# Tuning an antibody against a DRTGG domain protein

The starting design is an antibody Fv set against a largely helical patch of a DRTGG domain-containing protein from an Erysipelotrichaceae bacterium. All structures and outcomes here are computational, not measured: a model builds each interface, which is then scored to predict binding.

Target: MKISELIEKTGFSLATRNLETEAEVTGVYCGDLLSWVMGRGEPGQAWITVQVHNNVIAVALLREFSCVIIADGAMVSEDLIQKAEEEQLVLIESKLPVYETAQKLNALGL

Starting design: VH: EVQLQQSGADLVKPGASVKLSCTASGFTDDDYFLHWVKQRPEQGLEWIGRIYMEMAFIKYDPKFQGKATITTDTSSNTAYLQLSSLTSEDTAVYYCASFNFWSKTYEDYWGQGTSVTVSS VL: DIQMTQSPASLSASVGETVTITCRASGNIYKKLAWYQQKQGKSPQLLVYSASNLEDGVPSRFSGSGSGTQYSLKINSLQPEDFGSYYCQHVRISTTTFGGGTKLEIK

In silico complex, binder last:
């Protein structure tokens, strides 16, 4: 499933509006403990987290996630968006809590 | 101060393998990348790949997959570049480098380069 | 991945001339571009970072400019020590891409 289809079907907001959204999403990883995410995340996954630190970008690039979904309405700063766009990392925002965000992706077959 | 010290020059036969080393000093922790860069005689710089030292996460340019193998010794701040099935196309200077993009100031560190000559 | 196209590949110029070297990126690189000088037998030396910031100790006759996909290095009033090779570099947090290089030779 392409990121663009995920956004359309979930109604989540694209934060990195200057990036293309044609990469494939092959699974989902949920977690906020960065050391655990570094050990367990897999390439192509969409990463659901409430973390909004710049380290989110480094972790996502190192694990080769397809996108990051910031859940629970956590505030995504303009600086984080700019840094993500510079690194070509797609950021998406969900106002839903983590479990409900994951449920929406699961309903799409992820 | 950060320093990258590379292993000495190698003269090797076609079909053999060679393993180059780059030892880093002066970093305060393992949260950094070591990159490998190839430069053939009278040619440009080619990025081979890198290793994230803290977790040993490795990424290659697709052009070097199967040719290059990057590894680390976790106890010695050393990264290795192994080149396999050597041909004349592998004759080059190989640099290790580190680029500190996220440190609020752009910092670059280069090793002195290691010359590899593939000769029959 | 972003491709970097550097031009010209070689350039002949006389001492005192002004030259410009260009790099074009296949997509927006947000000024994450460095310029290097390399002398024969030496490691590359940083000249410019973040597209336009001059590294400490680099002569003011060097200047970088550009944004989006188009970037330039300008060398005013060439000096004998300026002949050598020049490279642009797109810098990302965990990867990098070099331009093809420009060999600047004395005419």

Numbering is sequential along each chain. Antibody residues are marked VH or VL, and unmarked residues belong to the target.

VH F33, VH Y52, VH M55 and VH F57 gather around the target's hydrophobic M38 and L62, while VH W102 lies against N54 and I57. VL I93 nestles among A58, L61 and E87. VL Y30, VL K32 and VL R92 face an acidic stretch, E85 to E87.

## Trial 1: VH 102

The substitution is W to K at VH position 102, where the tryptophan touches N54 and I57. The variant ranks far lower, and its position on the target is uncertain. In this starting context, the broad ring may be steadying the interface.

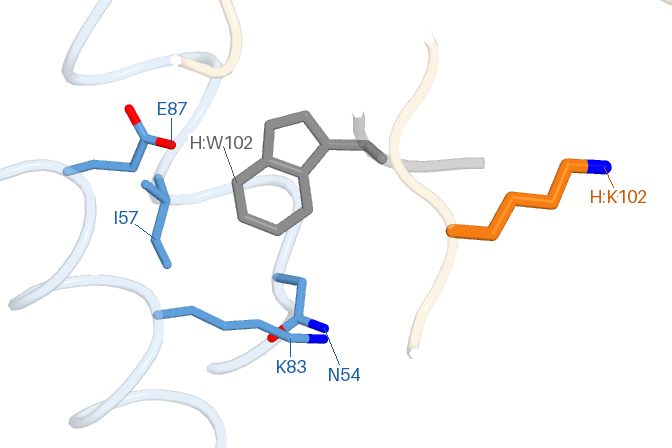
W to K at VH position 102, with the old side chain gray, the new one orange, and target residues N54, I57, K83 and E87 blue. These views use one predicted model apiece and draw its polar contacts as dashes; the text goes by what most predictions agree on, which may be fewer bonds.

## Trial 2: VH 33, 52, 57 and VL 30

VH takes F to V at position 33, Y to G at 52 and F to P at 57, replacing rings that all touch L62. VL takes Y to F at position 30, beside E85 and E86. The predicted effect is strongly negative. No reliable placement emerges, plausibly because L62 loses so much cover, though no substitution is isolated.

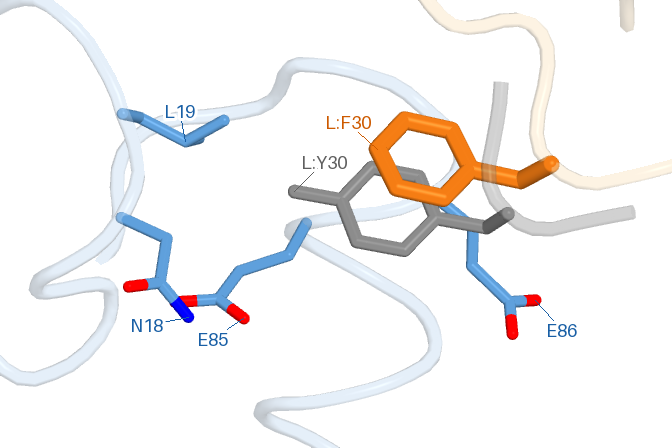
Y to F at VL position 30, with N18, L19, E85 and E86.

## Trial 3: VH 50

R to I at VH position 50 replaces an arginine with no consistent target contact. This is expected to hurt badly, and the model cannot settle on a complex. The contacts do not explain why.

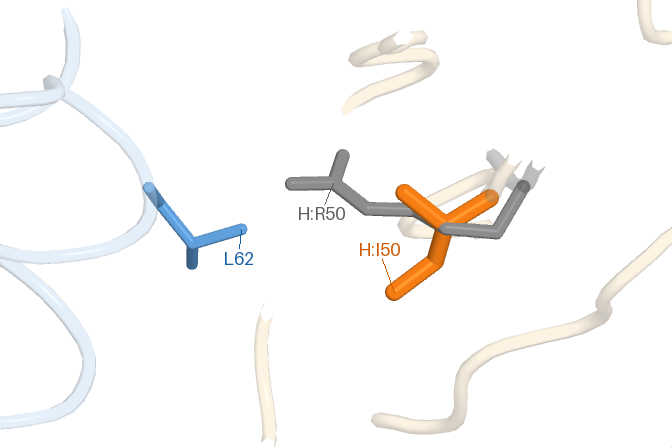
R to I at VH position 50, overlaid on the earlier pose, with L62.

## Trial 4: VH 52, 59, 101 and VL 93

Y to L at VH position 52 alters a contact with M38 and L62, and I to Q at VL position 93 one with A58, L61 and E87. VH also takes K to R at 59 and F to Y at 101, neither previously in steady contact. The variant is far inferior by the score and has no dependable pose. Lost hydrophobic contact is one possible cause.

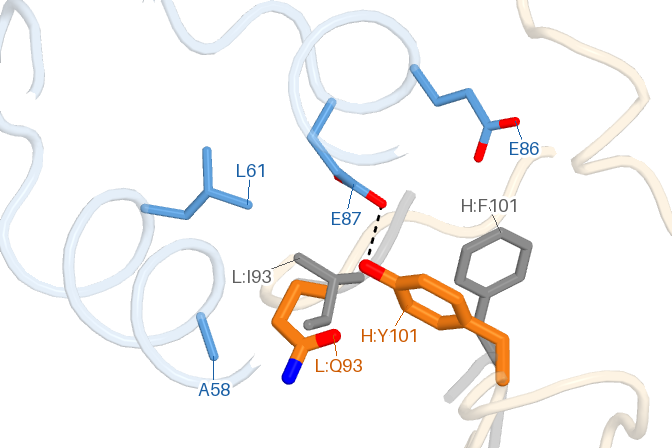
I to Q at VL position 93 and F to Y at VH position 101, with A58, L61, E86 and E87.

## Trial 5: VH 50, 55, 59

VH takes R to I at position 50, M to Y at 55 and K to N at 59. Only the methionine steadily touches the target, at M38. A much weaker binder is expected, with its placement unresolved. Isoleucine at VH 50 is damaging alone, so this says little about the other two.

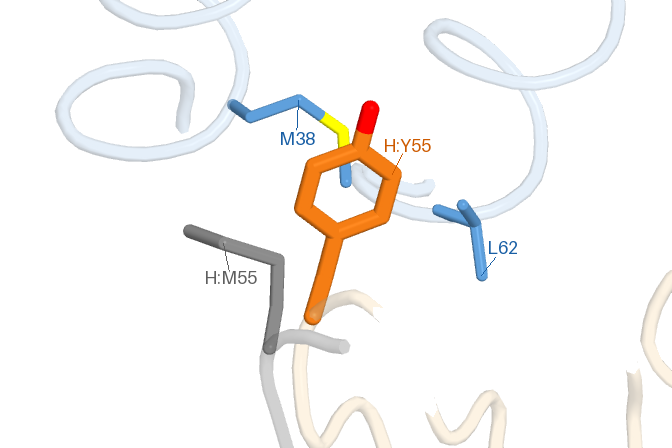
M to Y at VH position 55, overlaid on the earlier pose, with M38 and L62.

## Trial 6: VH 57 and VL 30, 93

F to H at VH position 57 changes a neighbor of L62 and R63. VL takes Y to W at position 30, beside E85 and E86, and I to F at 93, among A58, L61 and E87. The design ranks much lower and cannot be placed reliably. Phenylalanine may crowd the isoleucine's niche, or histidine may be too polar for L62.

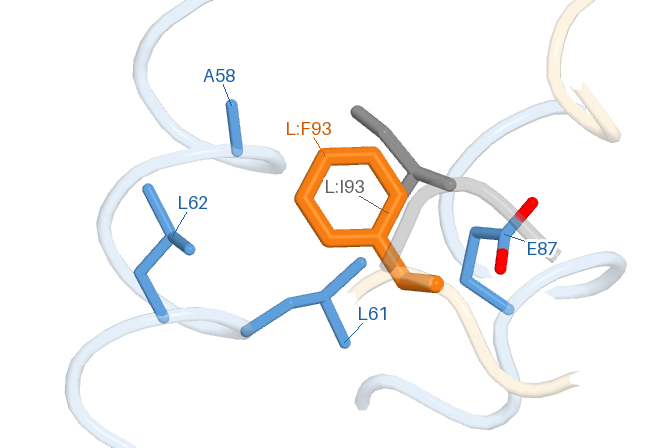
I to F at VL position 93, with A58, L61, L62 and E87.

## Trial 7: VH 52, 57 and VL 32, 93

VH takes Y to W at position 52 and F to L at 57, both touching L62. VL takes K to N at position 32, against E86, and I to K at 93, against A58, L61 and E87. The predicted effect is sharply negative, with no clear pose. A charge beside hydrophobic A58 and L61 is one suspect. The starting design remains the best design so far.

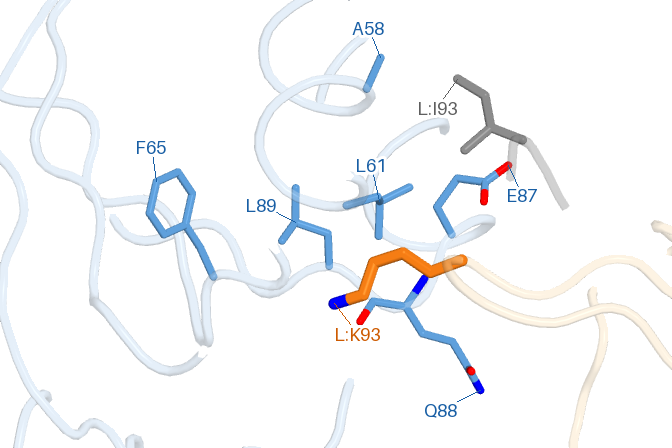
I to K at VL position 93, overlaid on the earlier pose, with target residues including A58, L61 and E87.

## Trial 8: VH 33, 55 and VL 32

The substitutions are F to L at VH position 33, M to R at VH position 55 and K to R at VL position 32. The old residues touch L62, M38 and E86, respectively. The variant ranks higher, and all three carry forward.

Those contacts persist, while VH R55 adds a hydrogen bond to the S35 backbone and VL R32 forms salt bridges with E86 and E87. Arginine can pack with its stem while bonding through its tip, which may explain the gain, though the credit cannot be divided.

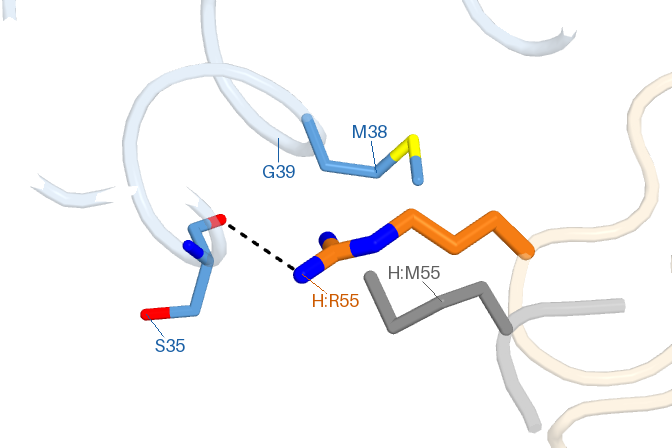
M to R at VH position 55, with S35, M38 and G39.

## Trial 9: VH 50 and VL 30, 32, 92

R to Y at VH position 50 replaces a residue now grazing L61 and L62. VL takes Y to Q at position 30, R to K at 32 and R to H at 92, which together contact E85 through Q88. This is expected to be a far weaker binder than the best design so far, and its pose is uncertain. Losing VH R50 again could be responsible, as could disturbing several contacts along the acidic stretch.

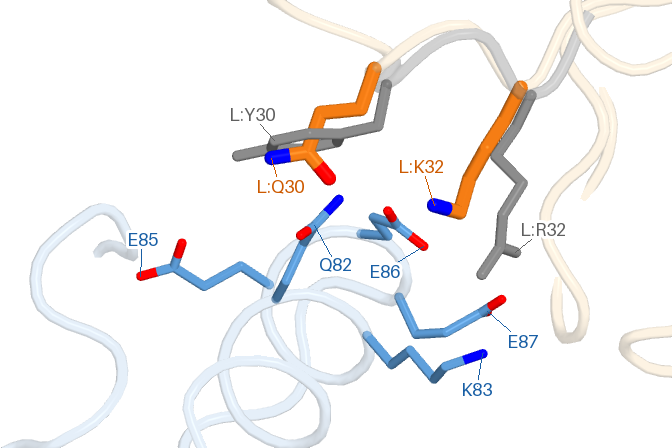
R to K at VL position 32 and Y to Q at VL position 30, overlaid on the earlier pose, with target residues including E85, E86 and E87.

## Trial 10: VL 30

Y to W at VL position 30 enlarges the ring resting on E85 and E86. The ranking is essentially unchanged, so tyrosine stays. Tryptophan keeps E86 and trades E85 for Q82, suggesting that either ring fits.

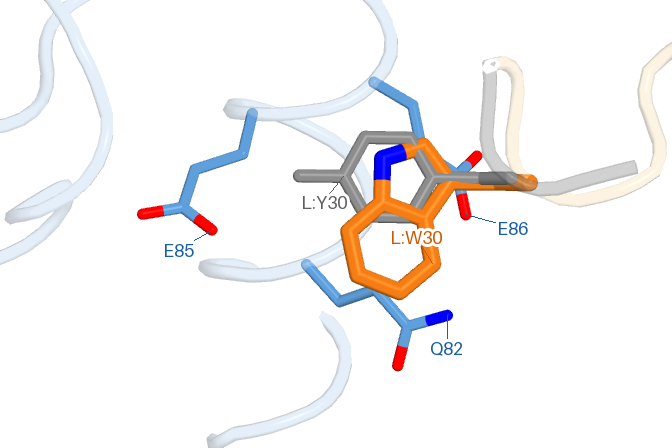
Y to W at VL position 30, with Q82, E85 and E86.

## Trial 11: VL 94

S to N at VL position 94 lengthens a side chain that only brushes L61. The predicted effect is positive, and the substitution is kept.

Asparagine lies against L61 and hydrogen-bonds to its backbone, probably thanks to its longer reach. Elsewhere, VH K59 meets E64, VL R92 bonds to the E86 backbone, and L62 gains contact with VL I93 while losing it with VH L33.

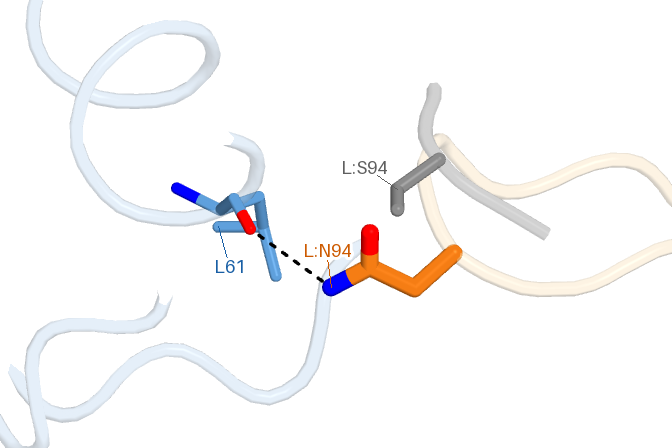
S to N at VL position 94, with L61.

## Trial 12: VL 93

I to H at VL position 93 replaces a residue that touches A58, L61, L62 and E87 and makes a backbone hydrogen bond with E87. The variant is far inferior by the score, with no trustworthy placement. A flat, polar ring likely fits this mostly hydrophobic niche poorly.

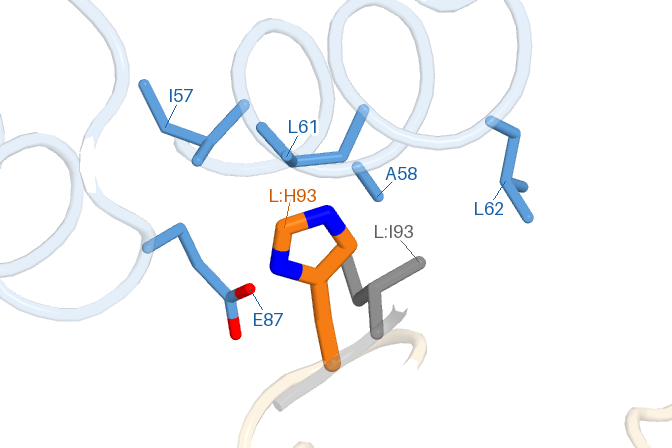
I to H at VL position 93, overlaid on the earlier pose, with I57, A58, L61, L62 and E87.

## Trial 13: VH 55

R to T at VH position 55 shortens a side chain lying against M38. It is expected to hurt greatly, and the pose becomes unclear. Both methionine and arginine reach M38, so threonine may simply be too short.

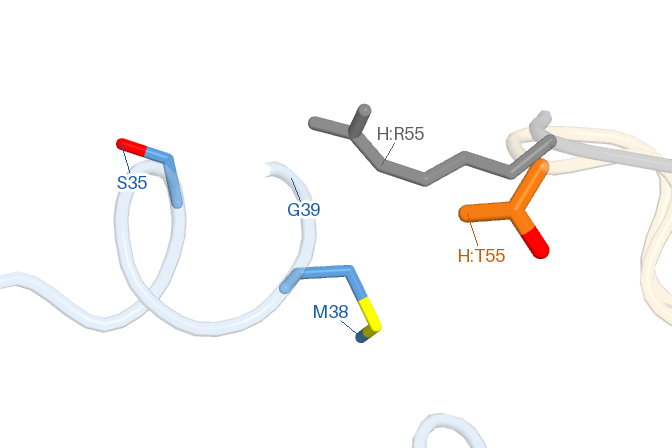
R to T at VH position 55, overlaid on the earlier pose, with S35, M38 and G39.

## Trial 14: VH 57, 102, 103

VH takes F to L at position 57, W to K at 102 and S to T at 103. The phenylalanine touches M38, L62 and R63, the tryptophan I57, and the serine nothing consistently. The variant ranks about level and is not kept.

Leucine retains L62 and R63, while the other two make no lasting contact. Lysine at VH 102, so costly in trial 1, is tolerated here, perhaps because contacts gained since then make the tryptophan dispensable.

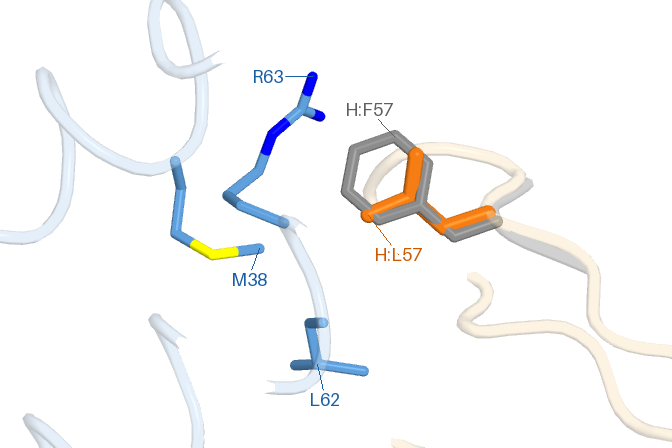
F to L at VH position 57, with M38, L62 and R63.

## Trial 15: VH 57, 102 and VL 32, 96

VH again takes F to L at position 57 and W to K at 102, replacing the rings on M38, L62, R63 and I57. VL takes R to N at position 32, salt-bridged to E86 and E87, and T to V at 96, which has no steady contact. The combination is superior by the score, and all four are kept.

VH L57 holds L62 and R63, and VH K102 now touches N55 and A58. Neither new VL residue steadily meets the target, and VH K59 loses its packing against E64. The contacts do not readily explain a gain despite losing the salt bridges of VL R32.

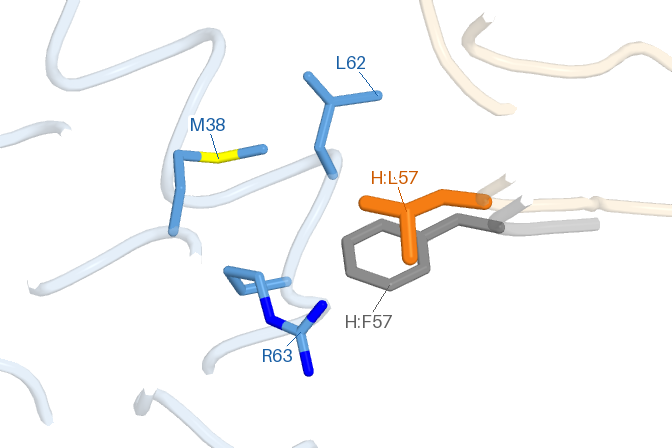
F to L at VH position 57, shown beside M38, L62 and R63.

## The resulting design

The best design overall comes from trial 15 and is expected to be a much stronger binder than the start. Its new residues are L33, R55, L57 and K102 in VH, and N32, N94 and V96 in VL.

Final design: VH: EVQLQQSGADLVKPGASVKLSCTASGFTDDDYLLHWVKQRPEQGLEWIGRIYMERALIKYDPKFQGKATITTDTSSNTAYLQLSSLTSEDTAVYYCASFNFKSKTYEDYWGQGTSVTVSS VL: DIQMTQSPASLSASVGETVTITCRASGNIYKNLAWYQQKQGKSPQLLVYSASNLEDGVPSRFSGSGSGTQYSLKINSLQPEDFGSYYCQHVRINTVTFGGGTKLEIK

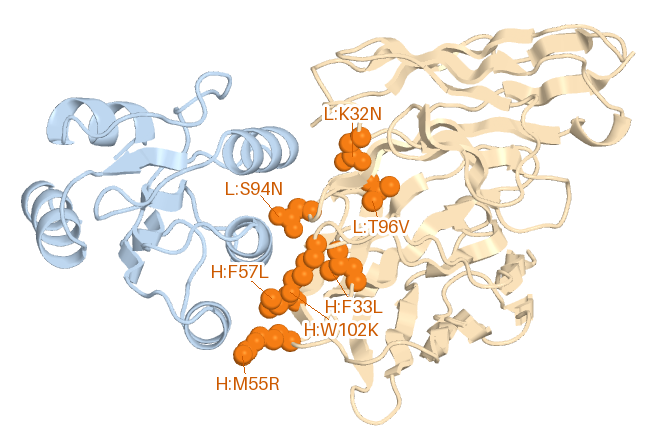
The whole final complex, with the target pale blue, the binder pale orange and side chains that differ from the start as orange spheres.

## What this target wants

The predictions favor hydrophobic cover over M38, A58, L61 and L62. In the final model it comes from branched VL I93, aromatic VH Y52 and VH F101, and VH L57, where phenylalanine also serves.

They also favor side chains that reach the target's backbone: asparagine at VL 94 for L61, and a long residue at VH 55, where arginine covers M38 and bonds to S35. Along the acidic edges, VH K59 pairs with E64, while VL R92 and an aromatic ring at VL 30 meet E85 through Q88. Salt bridges from VL 32 appear optional.

The predictions argue against histidine at VL 93, where every replacement tried belongs to a much lower-ranked design, and against threonine at VH 55. They also discourage replacing VH R50, despite its scant contact, or giving up VH W102 before the rest of the interface has more support.